Engineer: The target is the putative bacterial transcriptional regulatory protein pdtaR: MKRILLVEDDKHLQFLIREELVDEGYEVVIAGDGIEAMSLLQAEDARNPDLIILDIRMPRMDGFETMGHILKSRVDSPIIIHSAFSGYKNHPLTMAADAYVVKSHDFTRLKATVSELLGAKDSVYPALVAQAV

The starting binder is a nanobody, numbered sequentially along its chain: QVQLVESGGGLVQAGGSLRLSCAASGILSDMKILAWYRQDPGKQRALVARIRPAGRTNYDDSVKGRFTISRDNAKNTVHLQMNSLKPEDTAVYYCNAFNIDLRLDYWGQGTQVTVSS

Here is the predicted structure of the unmutated complex.
Amino acid sequence: MKRILLVEDDKHLQFLIREELVDEGYEVVIAGDGIEAMSLLQAEDARNPDLIILDIRMPRMDGFETMGHILKSRVDSPIIIHSAFSGYKNHPLTMAADAYVVKSHDFTRLKATVSELLGAKDSVYPALVAQAV
Amino acid sequence: QVQLVESGGGLVQAGGSLRLSCAASGILSDMKILAWYRQDPGKQRALVARIRPAGRTNYDDSVKGRFTISRDNAKNTVHLQMNSLKPEDTAVYYCNAFNIDLRLDYWGQGTQVTVSS
């Protein structure tokens, strides 16, 4: 079972995203902020998540600080930045992420991006595999 | 402070190969994000390839499978091996280093790559 770390401070959004991803067959671990996220990643017997979804909010650079800590750590998981703003996608820390998804009430793009990044380990798109003889 | 110097650009026939090198000088941290960008005339710089400190790489879709980014932390260098070059790869290529602790970009002066048909 693929494990996703969701770093998101909005409780309502945490619930909605978790439900969407659990319905897709993923295990979801939630961190409400960057400190909690780093505690989960640095636990003694922690297994690295298969993917990280990271909210970048810019009131005090907390999302960028969290990103910086992740990038400096032993964690090499794919990272999706899930942001309300499109204007950060050219920031150097943002460009270290594997994808940038603008927040929407429609989670179709987020789920597709998660599937694509987790499926890259298997190197085959599902439609091509379904047609192989 | 990091100063970056690119080399290895030039003119090459379509289907050919080039290897870009970027030497870093000054104060270095092993925790830098290293990248190659390219710029078409009148456009903004666009990411070509990036390598994270732990080794994970990302590529623009247009170069995936043809270009390989690598780093040699002992020599403070980053490389871009460019194979199967196409005329649309013609651009100025820039080395970039991002210092995670200082949150600062460092850029080279750029090196021209020209791919003739």

Where does it sit?

Analyst: On a site with a largely hydrophobic patch around target L71, P92, L93, M95 and A96, flanked by acidic D76 and D98 and basic K72. CDR2 arginines face the acids, while CDR3 and framework residues cover the patch. Every structure and outcome here is computed, not measured.

Engineer: What does R50K+A54K do in CDR2?

Analyst: It is expected to hurt. Binder R50 hydrogen-bonds to the target backbone at M95, A96 and A97; lysine loses the A96 bond and the packing. K54 touches target D76 as alanine does, and the pose shifts. Neither mutation is kept.

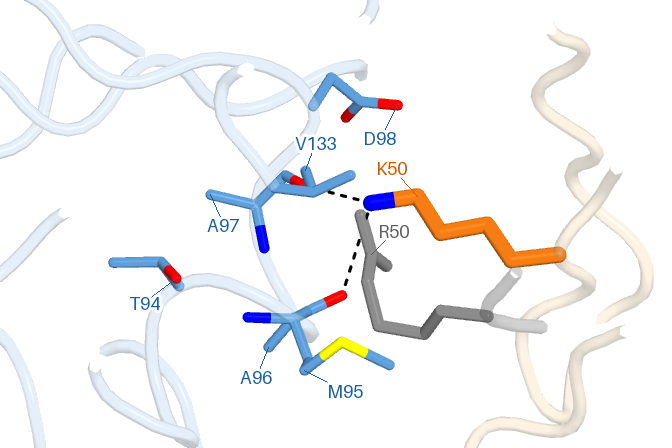
R50K near target M95, A96 and A97, with the old side chain gray, the new one orange and target residues blue. The close-ups each come from a single predicted structure, whose polar contacts are dashed; a bond that most other predictions lack is treated as absent in the text.

Engineer: And R52L, in the same loop?

Analyst: Far inferior by the score. Binder R52 lies against target L71, forms a salt bridge with D76 and hydrogen-bonds to the D76 and S77 backbone. Leucine cannot supply those polar contacts, which may explain why no reliable pose emerges.

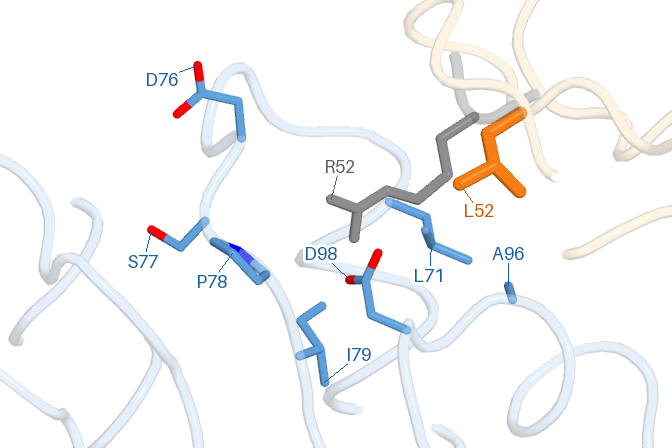
R52L beside target L71, D76 and S77.

Engineer: What about F98V+D105S in CDR3?

Analyst: This pair is expected to help and becomes the current lead. Valine keeps target P92 but gives up L93, which binder I100 picks up. S105 rests against P92, which aspartate only grazes, and binder R52 gains a salt bridge to target D98. Smaller side chains may let the loop settle, though the credit cannot be divided.

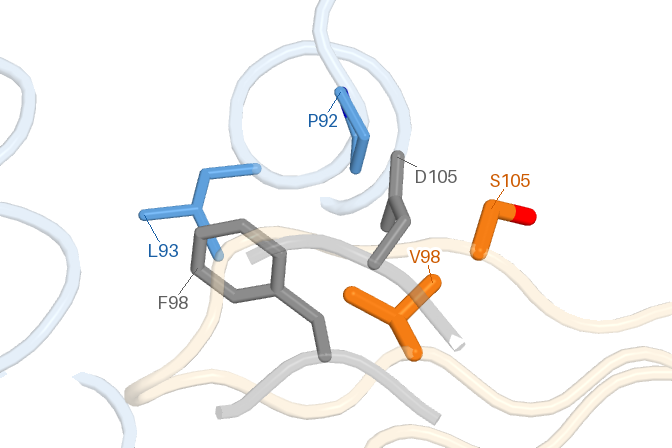
F98V and D105S beside target P92 and L93.

Engineer: Does V98I+R103E change anything?

Analyst: It is about level by the score, so the current lead stays. Isoleucine meets target P92 as valine does. Glutamate, also in CDR3, keeps target H91 and L93, loses F64 and adds a hydrogen bond to H91. Position 103 apparently needs no positive charge.

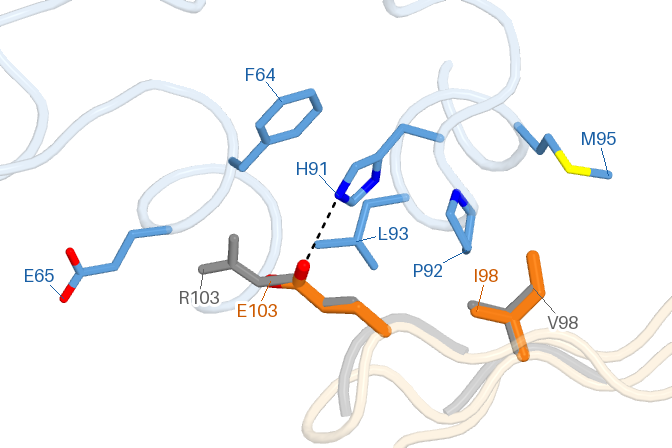
R103E and V98I near target F64, H91, P92 and L93.

Engineer: How does R52L+G55N fare?

Analyst: It is expected to hurt badly. The model cannot place the binder confidently, and arginine's salt bridges to target D76 and D98 have no substitute. Binder G55 only brushes D76, and R52L does similar damage alone, so asparagine's effect is unclear.

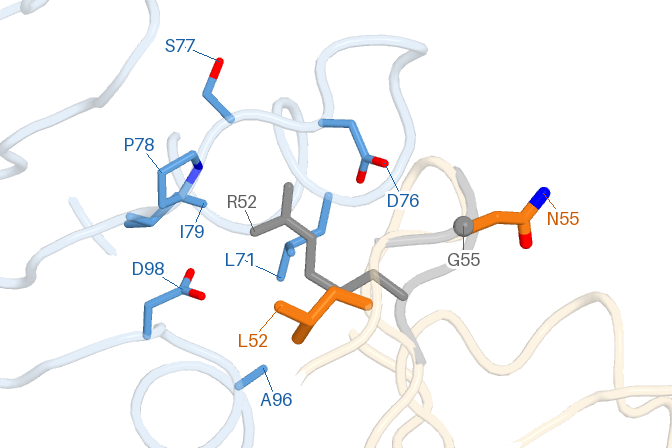
R52L and G55N laid onto the earlier design's pose, near target D76 and D98.

Engineer: What does the step to I33L in CDR1 bring?

Analyst: A design superior by the score, which becomes the current lead. Isoleucine contacts only target A96, whereas leucine reaches L93 and M95 too. Binder A35 and R50 also close on M95, although N58 loses its hydrogen bond to target D98. Branching farther from the backbone probably suits this hydrophobic patch.

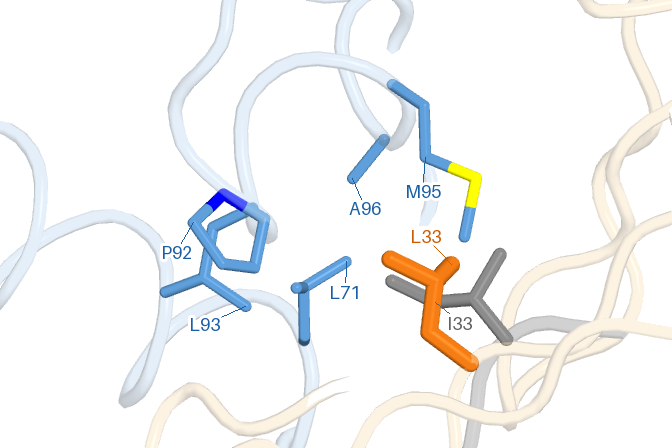
I33L near target L93, M95 and A96.

Engineer: And R56Y+R103L?

Analyst: That is expected to hurt considerably. In CDR2, tyrosine keeps contact with target D76 but loses R56's backbone hydrogen bond there, its P78 packing and its D98 salt bridge. L103 drops target F64. The pose moves, and binder R52 loses its D76 salt bridge. Removing charge beside the acids is a plausible cause, though not isolated.

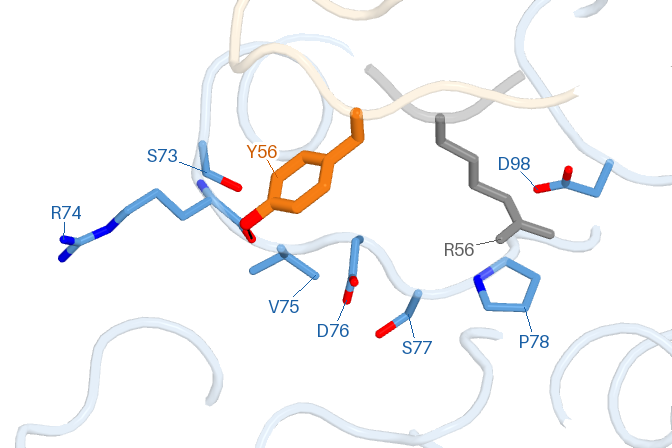
R56Y beside target D76, P78 and D98.

Engineer: What about R52K+I100L?

Analyst: By the score, it is far inferior. Lysine retains target L71 and the D98 salt bridge, but loses D76, I79 and the backbone bonds to S77 and A96. Leucine in CDR3 gives up target G68. The binder shifts, and its L33 and A35 leave M95, so these conservative swaps seem to disturb both parts of the site.

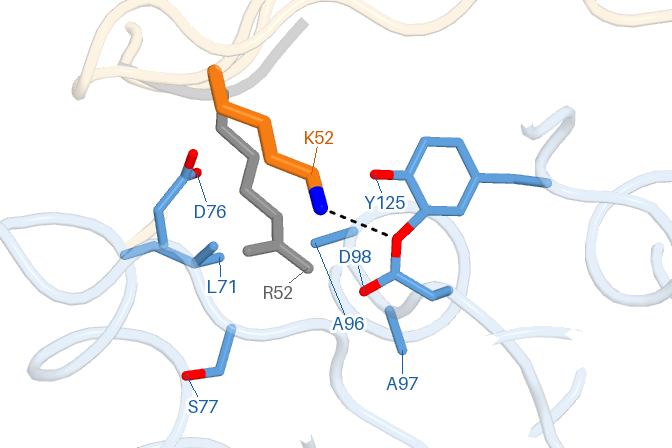
R52K near target L71, D76, S77 and D98.

Engineer: How about A35F+R52V?

Analyst: The pair is expected to hurt a great deal. Valine only skims target L71 and makes none of arginine's polar contacts. F35 in CDR1 still touches target M95, but binder L33, Y37 and R50 lose it as the pose changes. The ring may crowd them out, although losing R52 could suffice.

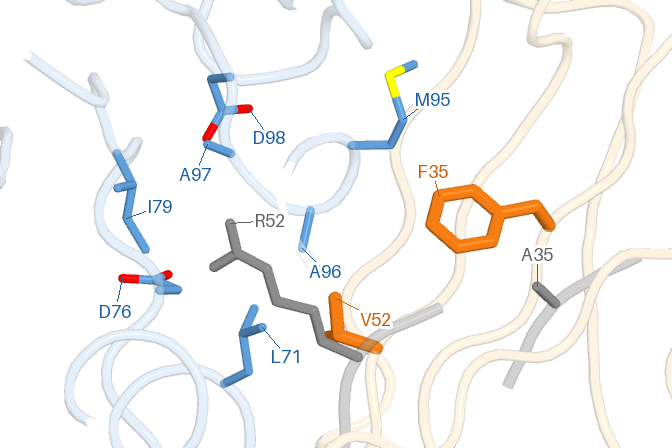
R52V and A35F near target L71, D76, M95 and D98.

Engineer: And V98S+R103Y?

Analyst: Far inferior by the score, with no dependable pose. In the current lead, binder V98 covers target P92 and M95, while R103 lies along F64, H91 and L93. Small, polar serine may leave the patch poorly covered, but this step cannot separate the mutations.

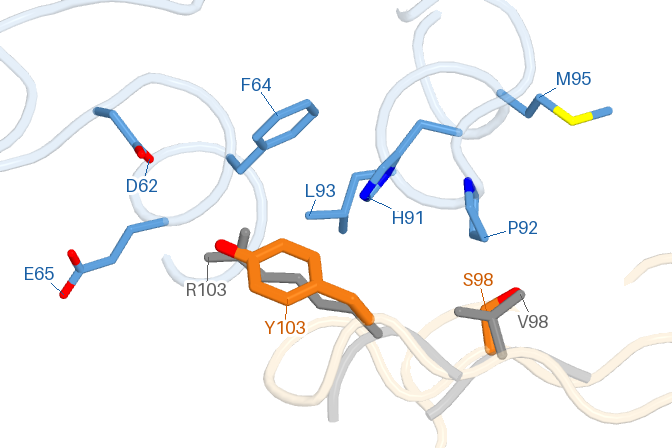
R103Y and V98S near target H91, P92, L93 and M95.

Engineer: What happens with L33S+R103F?

Analyst: It is expected to hurt severely, and the binder's placement is uncertain. Serine removes the leucine that spans target L93, M95 and A96, plausibly a costly loss of hydrophobic packing. Without a trustworthy structure, phenylalanine's part is unknown.

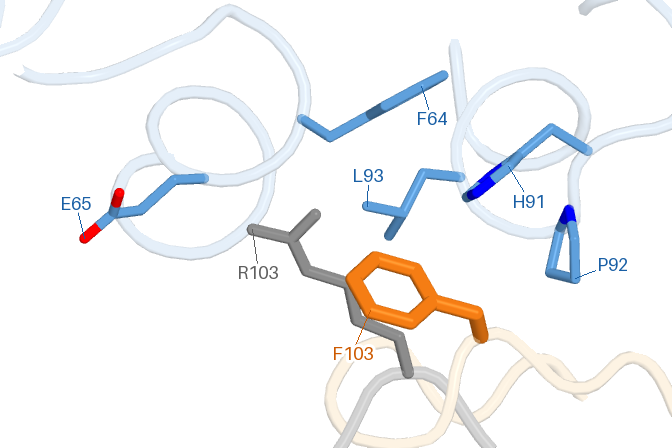
R103F near target F64, H91 and L93.

Engineer: What does L28P+R103Y do?

Analyst: It comes out superior by the score and is now the current lead. Tyrosine keeps target H91 and L93, trading F64 for a hydrogen bond to the E65 backbone. Binder I100 and D101 gain packing on target K72 as M31 loses it. Position 28 in CDR1 has no lasting contact either way, though proline could stiffen that loop. Tyrosine can evidently fit, which points to V98S as the trouble in the earlier pairing.

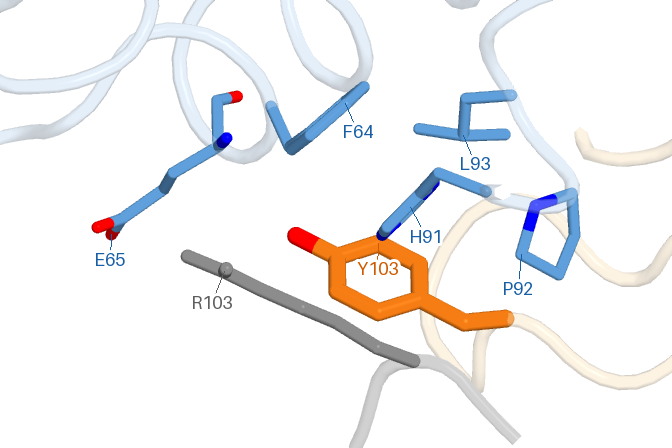
R103Y near target E65, H91 and L93.

Engineer: And Y59Q+I100F?

Analyst: That step is expected to hurt, so the current lead stands. Phenylalanine meets the same target residues as isoleucine, G68, L71, K72 and L93, but binder L33 loses L71 and L93, and D101 loses its K72 packing. The ring may displace its neighbors. Position 59 in CDR2 makes no consistent contact before or after, so contacts don't explain its share.

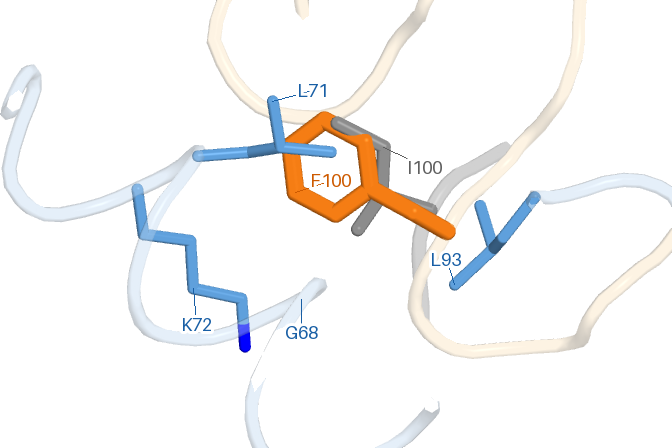
I100F among target G68, L71, K72 and L93.

Engineer: What about R52L alone on the current lead?

Analyst: It is far inferior by the score. Leucine sits against target L71 and A96, but both salt bridges and the backbone bonds disappear. Binder R56 gains a salt bridge to target D76 while losing its backbone bond there. Hydrophobic packing seems a poor replacement for that polar network.

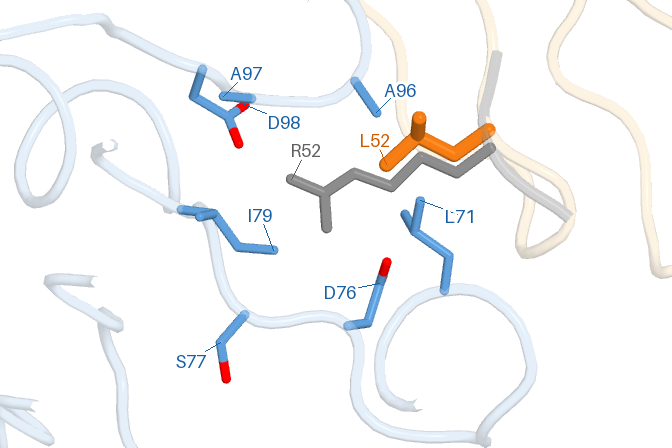
R52L near target L71, D76, A96 and D98.

Engineer: And R52K alone?

Analyst: This mutation is expected to hurt greatly. Lysine holds target L71 and D76 but loses D98, I79 and the backbone bonds, while binder L33 and A35 slip off M95. Charge alone looks insufficient: arginine's broad guanidinium group can engage several partners where lysine has a single amine.

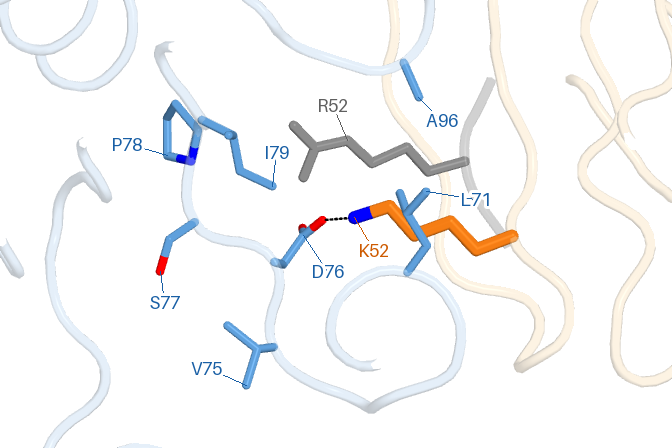
R52K near target L71, D76, S77 and I79.

Engineer: Which design is best overall?

Analyst: The one carrying L28P+I33L+F98V+R103Y+D105S, far superior to the start by the score, with a confidently predicted interface: QVQLVESGGGLVQAGGSLRLSCAASGIPSDMKLLAWYRQDPGKQRALVARIRPAGRTNYDDSVKGRFTISRDNAKNTVHLQMNSLKPEDTAVYYCNAVNIDLYLSYWGQGTQVTVSS

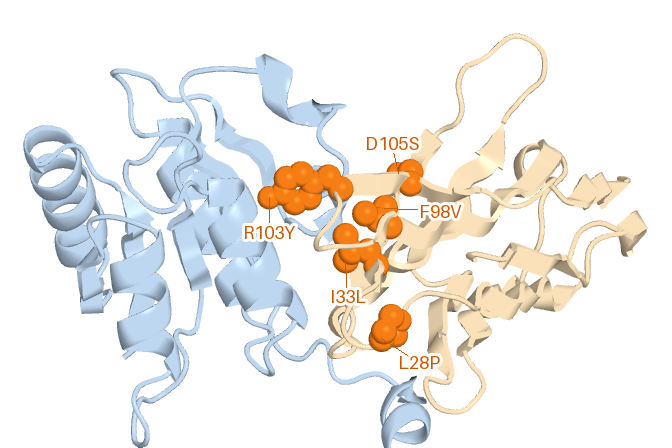
The final complex, with the target pale blue, the binder pale orange and side chains that differ from the start as orange spheres.

Engineer: So what does this target want from a binder?

Analyst: The predictions favor arginine at binder 52 above all, bridging target D76 and D98 while bonding to nearby backbone. Binder R50 and R56 extend that network, though their evidence comes from paired mutations.

For the hydrophobic patch, they favor leucine at binder 33, a compact aliphatic residue at 98 and isoleucine at 100, with A35, Y37 and L47 around target M95. At the rim, binder D101 pairs with target K72, and Y103 covers H91 and L93 while bonding to the E65 backbone.

They argue against replacing R52, even with lysine. More tentatively, they disfavor serine at binder 33 or 98 and bulky rings at 35, 56 or 100.